Residue replacements in a nanobody against a Selenomonas VRR-NUC protein

The target is a VRR-NUC domain-containing protein from Selenomonas.

Target sequence: MTEKQVERKFVKAVKEAGGLAMKFVSPGRIGVPDRIVLMPDGRIAFAEIKRPGGKLRRAQEAAHREIRTMGFPVCVIRSDTDIRTFCEFFFDA

Starting nanobody, numbered sequentially along the chain: QLQLVESGGGLVQAGGSMRLSCAASRNIARAFVGWHRQAPGKQRELVAKIRGEKTDYADSVKGRFTISRDNTKNTVYLQMNSLKVEDTAVYYCAAFTPDATPPYWGQGTQVTVSS

All structures and binding effects described here are computed predictions, and none has been measured.

The first design makes the replacement p.Lys49Tyr in the nanobody's CDR2, and it scores below the starting sequence. Lys49 hydrogen bonds to the backbone of target Glu88 and Phe91, where a helix runs into the terminal loop. Exposed carbonyls at the end of a helix suit a lysine's charged tip, which tyrosine probably cannot imitate, although the variant cannot be placed reliably enough to check. The starting sequence remains the reference, meaning the best design so far, on which the next is built.

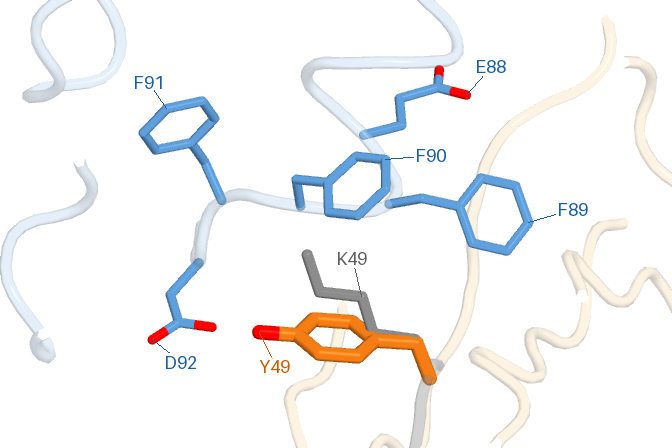
The p.Lys49Tyr variant is laid onto the earlier design's pose, with the old side chain in gray, the new one in orange and target residues Glu88 to Asp92 in blue. Dashes in these pictures mark polar contacts in a single prediction; a bond that most other predictions lack is treated as absent in the text.

Next comes p.Thr101Leu in CDR3, whose predicted effect is negative. Thr101 rests against Cys75 and Val76 on a target strand. The leucine variant has no dependable modelled position, so it is only a guess that the longer side chain lacks room there.

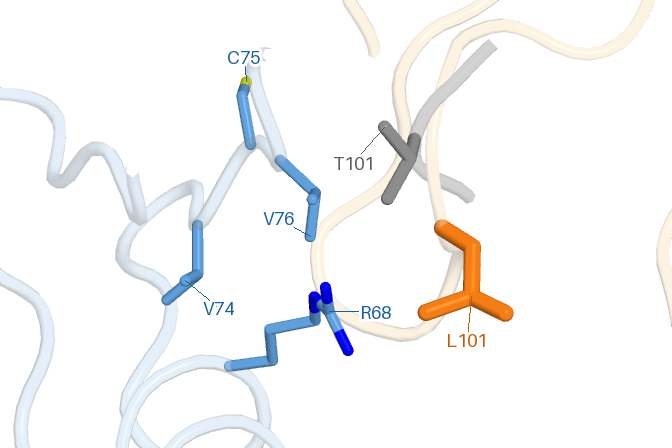
The replacement p.Thr101Leu is shown with target Arg68, Val74, Cys75 and Val76.

With p.Phe32Ile in CDR1, the design scores above the reference. Both side chains lie against target Phe89 and Phe90, a hydrophobic patch on the helix. The new contacts appear in CDR2: binder Lys49 adds a hydrogen bond to the backbone of target Phe89, and binder Lys49 and Arg51 both gain salt bridges to target Asp92. The more compact isoleucine may cover the patch while letting the neighbouring loop settle closer. Ile32 is carried forward.

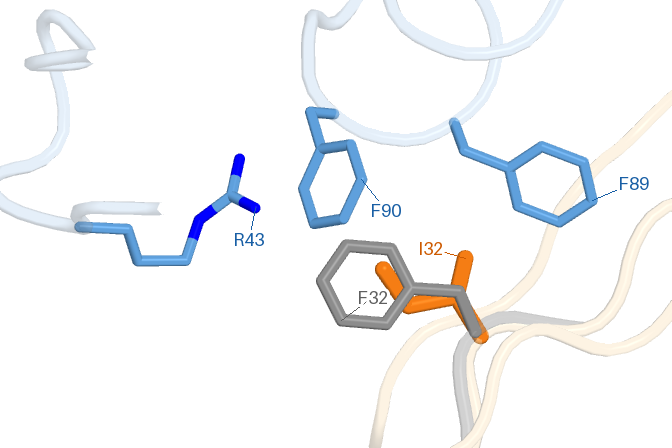
Target Arg43, Phe89 and Phe90 are drawn around p.Phe32Ile.

The CDR2 replacement p.Arg51Gln scores below this new reference. Arg51 forms salt bridges with target Asp41 and Asp92, while lying against target Arg43 despite their shared positive charge. Glutamine trades that repulsion for a hydrogen bond to Arg43 but gives up both bridges. Binder Lys49 also loses its bridge to Asp92, though binder Lys54 picks one up with Asp41. Pairing with the two aspartates seems to be worth the cost of a like-charged neighbour.

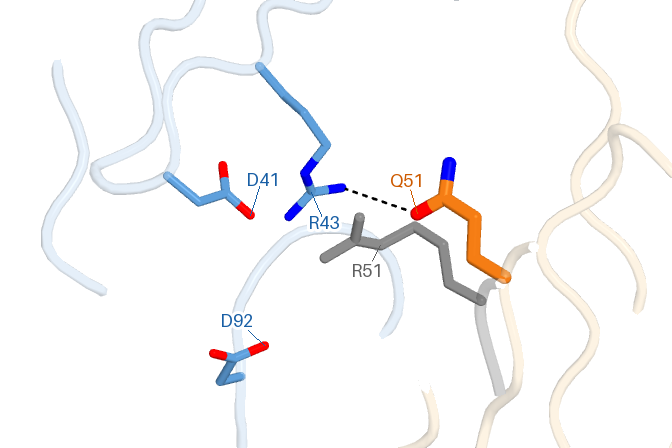
This view shows p.Arg51Gln with target Asp41, Arg43 and Asp92.

For p.Ile32Trp in CDR1, the predicted effect is strongly negative. Tryptophan still meets target Phe89 and Phe90 and also reaches target Arg43 and Pro73. Binder Lys49 and Phe96 gain contact with target Phe89 and Thr85, respectively, but binder Arg51 loses its salt bridge to target Asp92. The bulky indole plausibly disturbs the charged cluster next to it, so touching more of the target need not mean fitting it better.

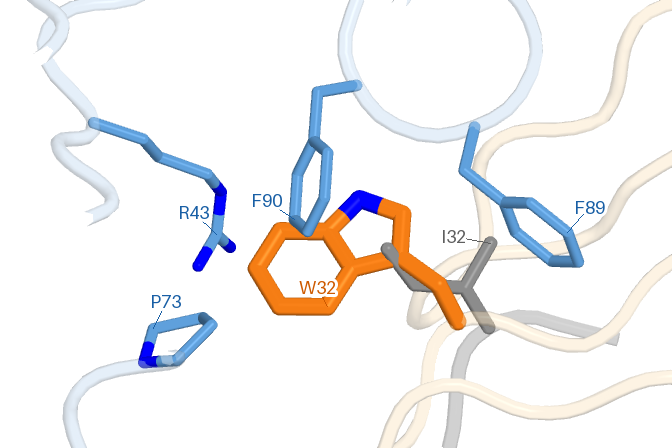
The replacement p.Ile32Trp appears with target Arg43, Pro73, Phe89 and Phe90.

Combining CDR1 and CDR3 changes, p.Ile32Leu/p.Asp99Glu/p.Ala100Val scores far below the reference. Leu32 keeps the contact with target Phe89 and Phe90. Asp99 only grazes target Arg68, and Glu99 finds no lasting partner, while the backbone hydrogen bond from Ala100 to that arginine fades to a marginal contact with valine. The hydrogen bond from binder His36 to target Glu88 also goes, as does the bridge from binder Arg51 to target Asp92. Any of the three replacements could be responsible.

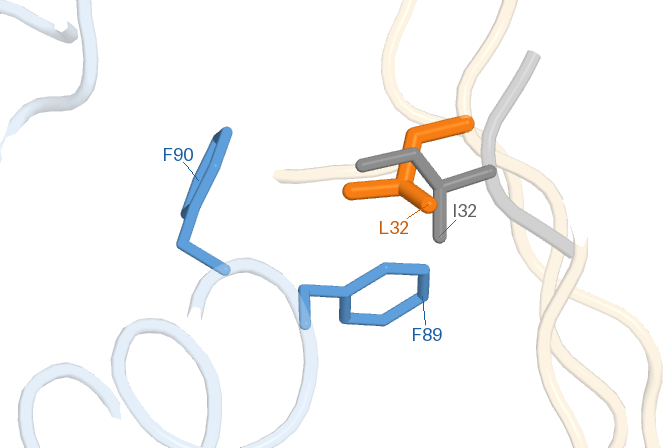
From this design, p.Ile32Leu is shown beside target Phe89 and Phe90.

The pair p.Ala94Ile/p.Pro103Leu, at opposite ends of CDR3, has a negative predicted effect. Ile94 contacts target Phe89 just as alanine does, and Leu103 lies against target Thr85 and Phe89, whereas proline only brushes Thr85. These contacts do not explain the decline. Crowding at the base of the loop or the loss of proline's rigidity might, but the two changes are not tested separately.

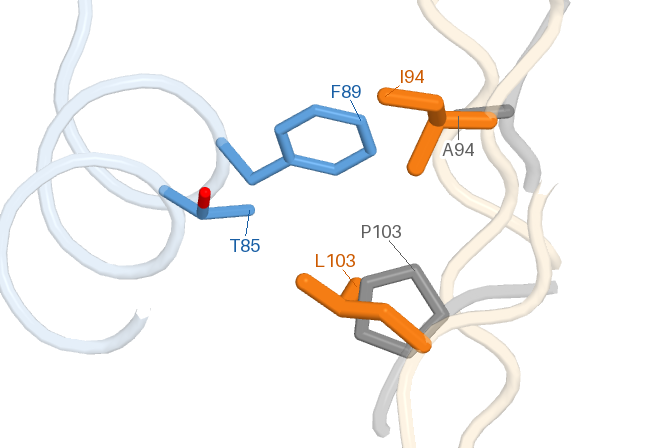
Both p.Ala94Ile and p.Pro103Leu are drawn with target Thr85 and Phe89.

Back in CDR2, p.Arg51Asn scores below the reference. The short, neutral asparagine makes neither of the arginine's salt bridges to target Asp41 and Asp92, and it hardly reaches target Arg43. As with glutamine, the likely problem is a loss of both charge and reach.

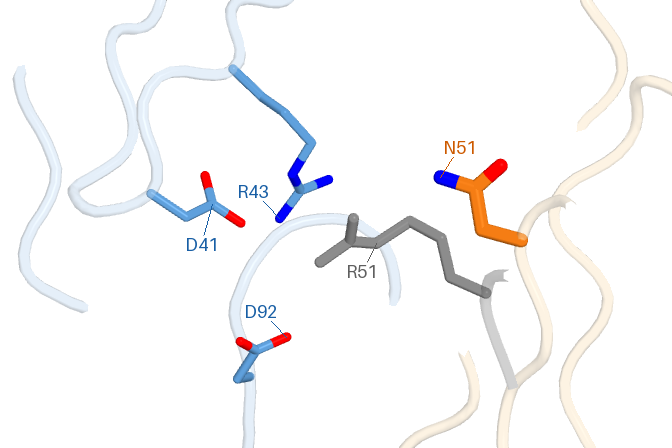
Target Asp41, Arg43 and Asp92 are shown around p.Arg51Asn.

The design p.Ile32Met/p.Tyr57Asp/p.Asp99Thr alters all three CDRs, and its predicted effect is strongly negative. In the reference, Ile32 sits on target Phe89 and Phe90, Tyr57 has no persistent target contact, and Asp99 skims target Arg68. The variant yields no trustworthy arrangement of the complex, so its contacts cannot be read and no single replacement can be blamed.

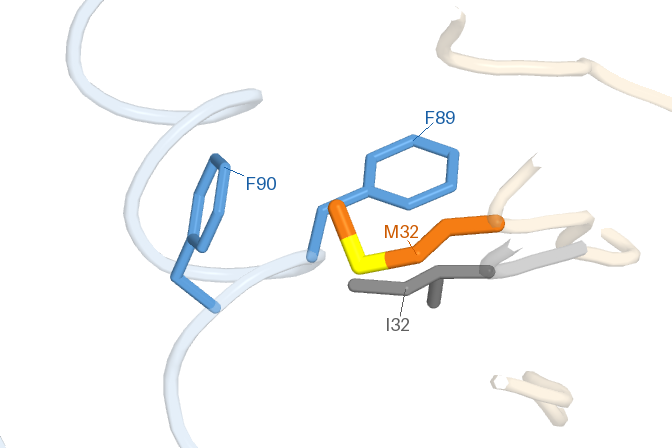
From this design, p.Ile32Met appears with target Phe89 and Phe90.

In CDR3, p.Pro102His scores above the reference. Proline makes no sustained contact with the target, whereas histidine lies against target Val76 and hydrogen bonds to its backbone. Neighbouring binder Thr101 gains contact with Val76 as well. An exposed strand offers backbone groups for hydrogen bonding, and histidine can donate a bond where proline cannot, which probably accounts for the gain. His102 joins Ile32 in the reference.

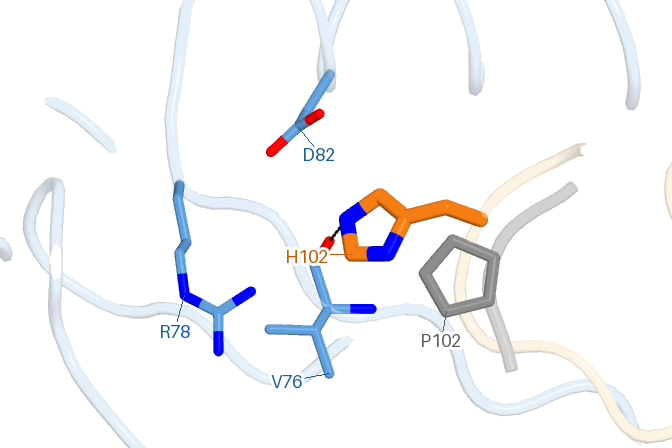
The replacement p.Pro102His is shown with target Val76, Arg78 and Asp82.

With p.Ile32Met/p.Arg51His/p.Asp56Glu in CDR1 and CDR2, the design scores far below the updated reference. Met32 still covers target Phe89 and Phe90, but His51 holds none of the arginine's contacts. Glu56, like aspartate, bonds to the backbone of target Ala93 and keeps a negative charge beside target Asp92, though it no longer nestles against Ala93. Binder Lys49 also loses its hold on Asp92. The loss of salt bridges echoes the other position 51 variants, but its share of this result is unknown.

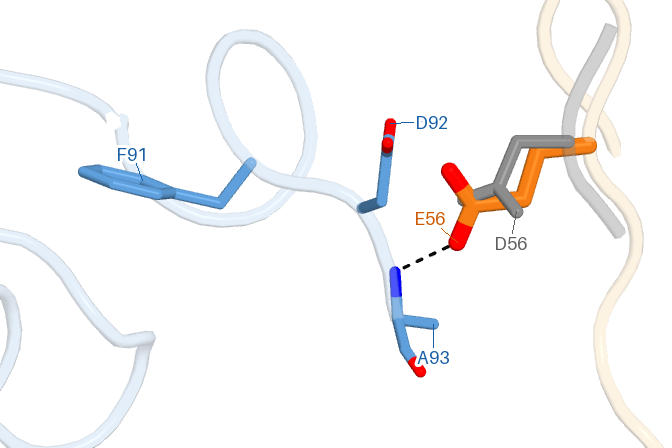
From this design, p.Asp56Glu is drawn with target Phe91, Asp92 and Ala93.

Reversing a CDR2 charge with p.Arg51Asp has a negative predicted effect. Aspartate does form a salt bridge with target Arg43, but the bridges to target Asp41 and Asp92 disappear. Binder Lys49 lets go of Asp92, binder Asp56 sits less closely against target Ala93, and binder Lys54 ends up near the like-charged Arg43. This part of the target appears to act as an acidic site overall, despite the arginine within it.

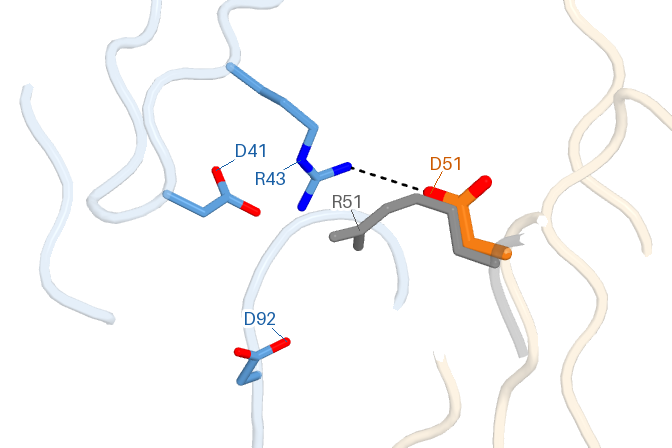
This view shows p.Arg51Asp with target Asp41, Arg43 and Asp92.

The design with p.Lys54Arg, also in CDR2, scores about level with the reference. Either side chain makes a salt bridge to target Asp92, suggesting that positive charge matters more here than the shape of the group carrying it. The reference keeps Lys54.

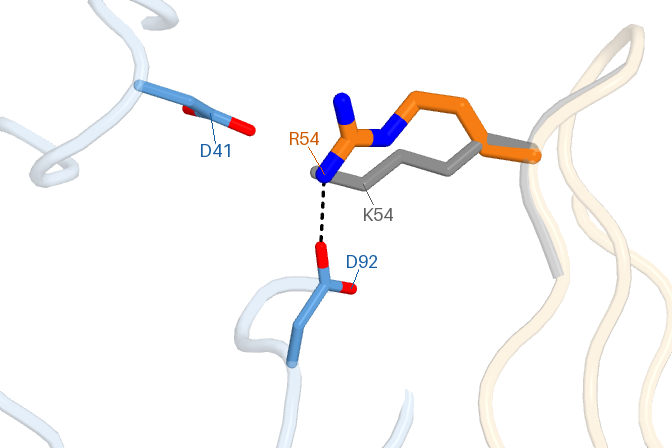
Target Asp41 and Asp92 are drawn beside p.Lys54Arg.

The replacement p.Arg51Gln returns, now with His102 present, and scores below the reference. Glutamine again hydrogen bonds to target Arg43 in place of the bridges to target Asp41 and Asp92. Binder Lys49 loses its contact with Asp92, and binder Lys54 comes close to the positive Arg43. The added CDR3 contact does not seem to make Arg51 dispensable.

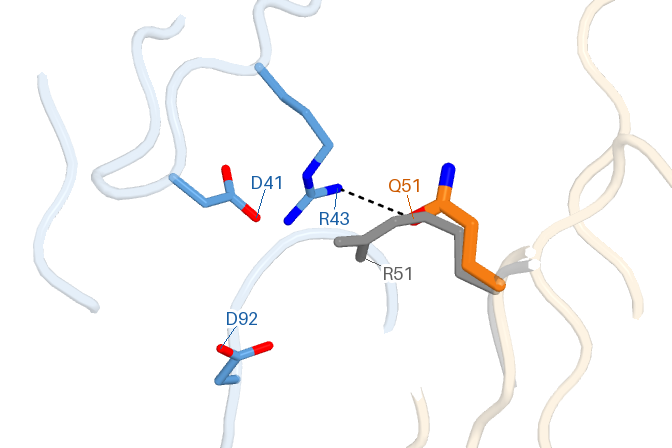
Here p.Arg51Gln is shown with target Asp41, Arg43 and Asp92.

For the CDR3 combination p.Phe96Tyr/p.Ala100Ser/p.Thr101Ala, the predicted effect is positive. Tyr96 preserves the aromatic ring's contacts with target Cys75, Phe89 and Phe90, and Ser100, like alanine, only skirts target Arg68 and Val74. Ala101 stays against target Val76 and adds a backbone-to-backbone hydrogen bond with it, while binder His102 gains a hydrogen bond to target Arg78. A smaller residue at 101 may let the loop approach the strand, which would fit the earlier leucine result, but no design isolates that change. All three pass into the reference.

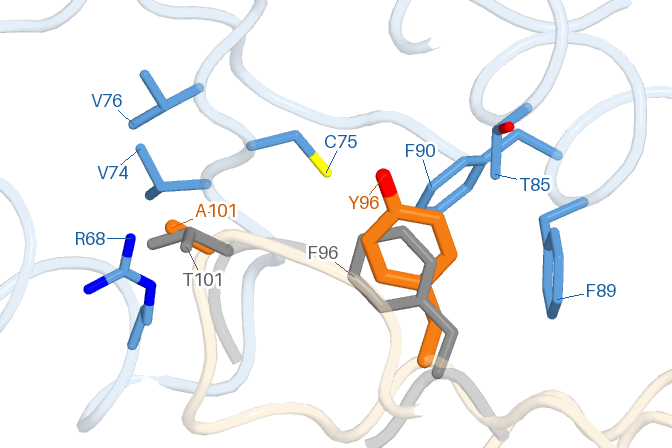
The replacements p.Phe96Tyr and p.Thr101Ala appear with target Arg68, Val74 to Val76, Thr85, Phe89 and Phe90.

The design p.Asp56Ile/p.Ser100Ala, which changes CDR2 and restores a CDR3 alanine, scores above the reference. Ile56 gives up the hydrogen bond to the backbone of target Ala93, but it touches target Asp92 without setting one negative charge against another. Position 100 remains marginal to target Arg68 and Val74. Binder Arg51 recovers its bridge to Asp92, and binder His102 its bond to the backbone of target Val76. Relief of repulsion is a plausible cause, though the two replacements cannot be separated. Both are kept.

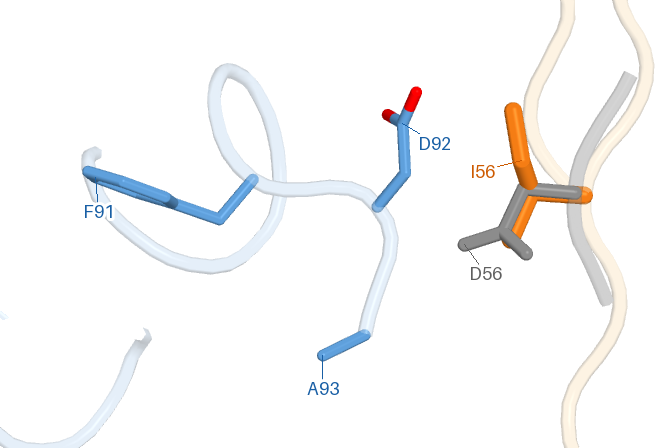
From this design, p.Asp56Ile is shown with target Phe91, Asp92 and Ala93.

Near the start of CDR3, p.Ala95Leu has a negative predicted effect. Alanine and leucine alike make only glancing contact with target Phe89, and binder His36 gains a contact with target Glu88. Nothing in these contacts accounts for the result, and Ala95 stays.

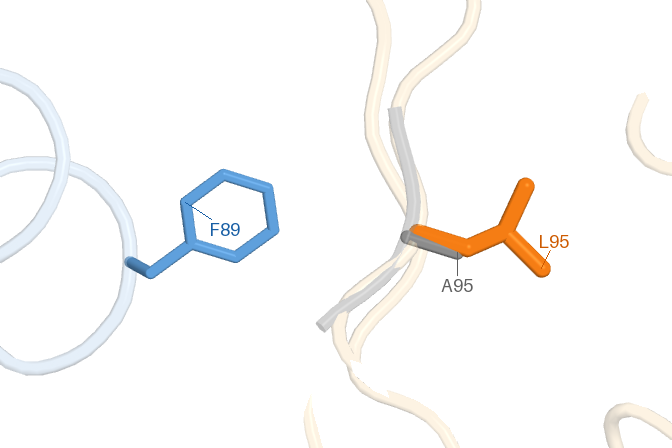
The replacement p.Ala95Leu is drawn with target Phe89.

The best design overall carries p.Phe32Ile/p.Asp56Ile/p.Phe96Tyr/p.Thr101Ala/p.Pro102His. It scores far above the starting nanobody, and its interface is predicted with confidence.

Its sequence is: QLQLVESGGGLVQAGGSMRLSCAASRNIARAIVGWHRQAPGKQRELVAKIRGEKTIYADSVKGRFTISRDNTKNTVYLQMNSLKVEDTAVYYCAAYTPDAAHPYWGQGTQVTVSS

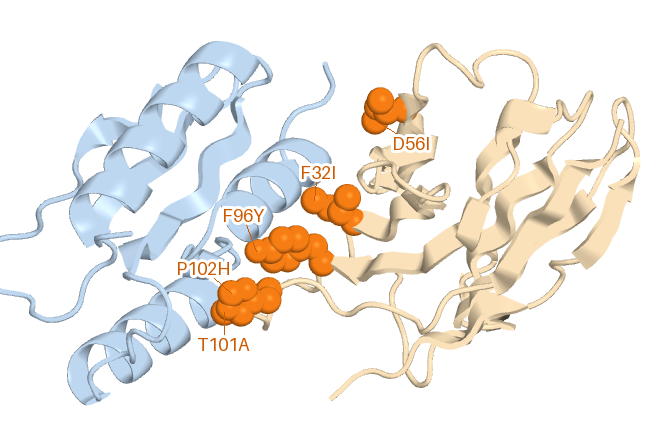
The whole final complex is shown with the target in pale blue, the binder in pale orange and the side chains that differ from the start as orange spheres.

The predictions favor a binder that covers target Phe89 and Phe90 with hydrophobic side chains of fitting size: isoleucine at binder position 32 and an aromatic ring at 96, supported by His36, Ala94 and Pro103. Binder framework residues Gln43, Arg44 and Leu46 meet the same helix at target Arg84 and Glu88. Extra bulk is disfavored, whether as an aromatic residue at 32, leucine at 95, or larger residues at 94 and 103 together.

Around target Asp41 and Asp92, the predictions favor long, positive side chains on the binder. Lys49 also bonds to the backbone at the end of the target helix, Arg51 spans both aspartates, and position 54 takes lysine or arginine. Every tested replacement of Arg51 fares worse, even those that bond to target Arg43, and the best design has an uncharged residue at binder position 56.

Along the target strand at Val76, the favored designs combine a small residue at binder position 101 with a histidine at 102 that hydrogen bonds to the target's backbone and its Arg78. Leucine at 101 and proline at 102 are the choices the predictions argue against.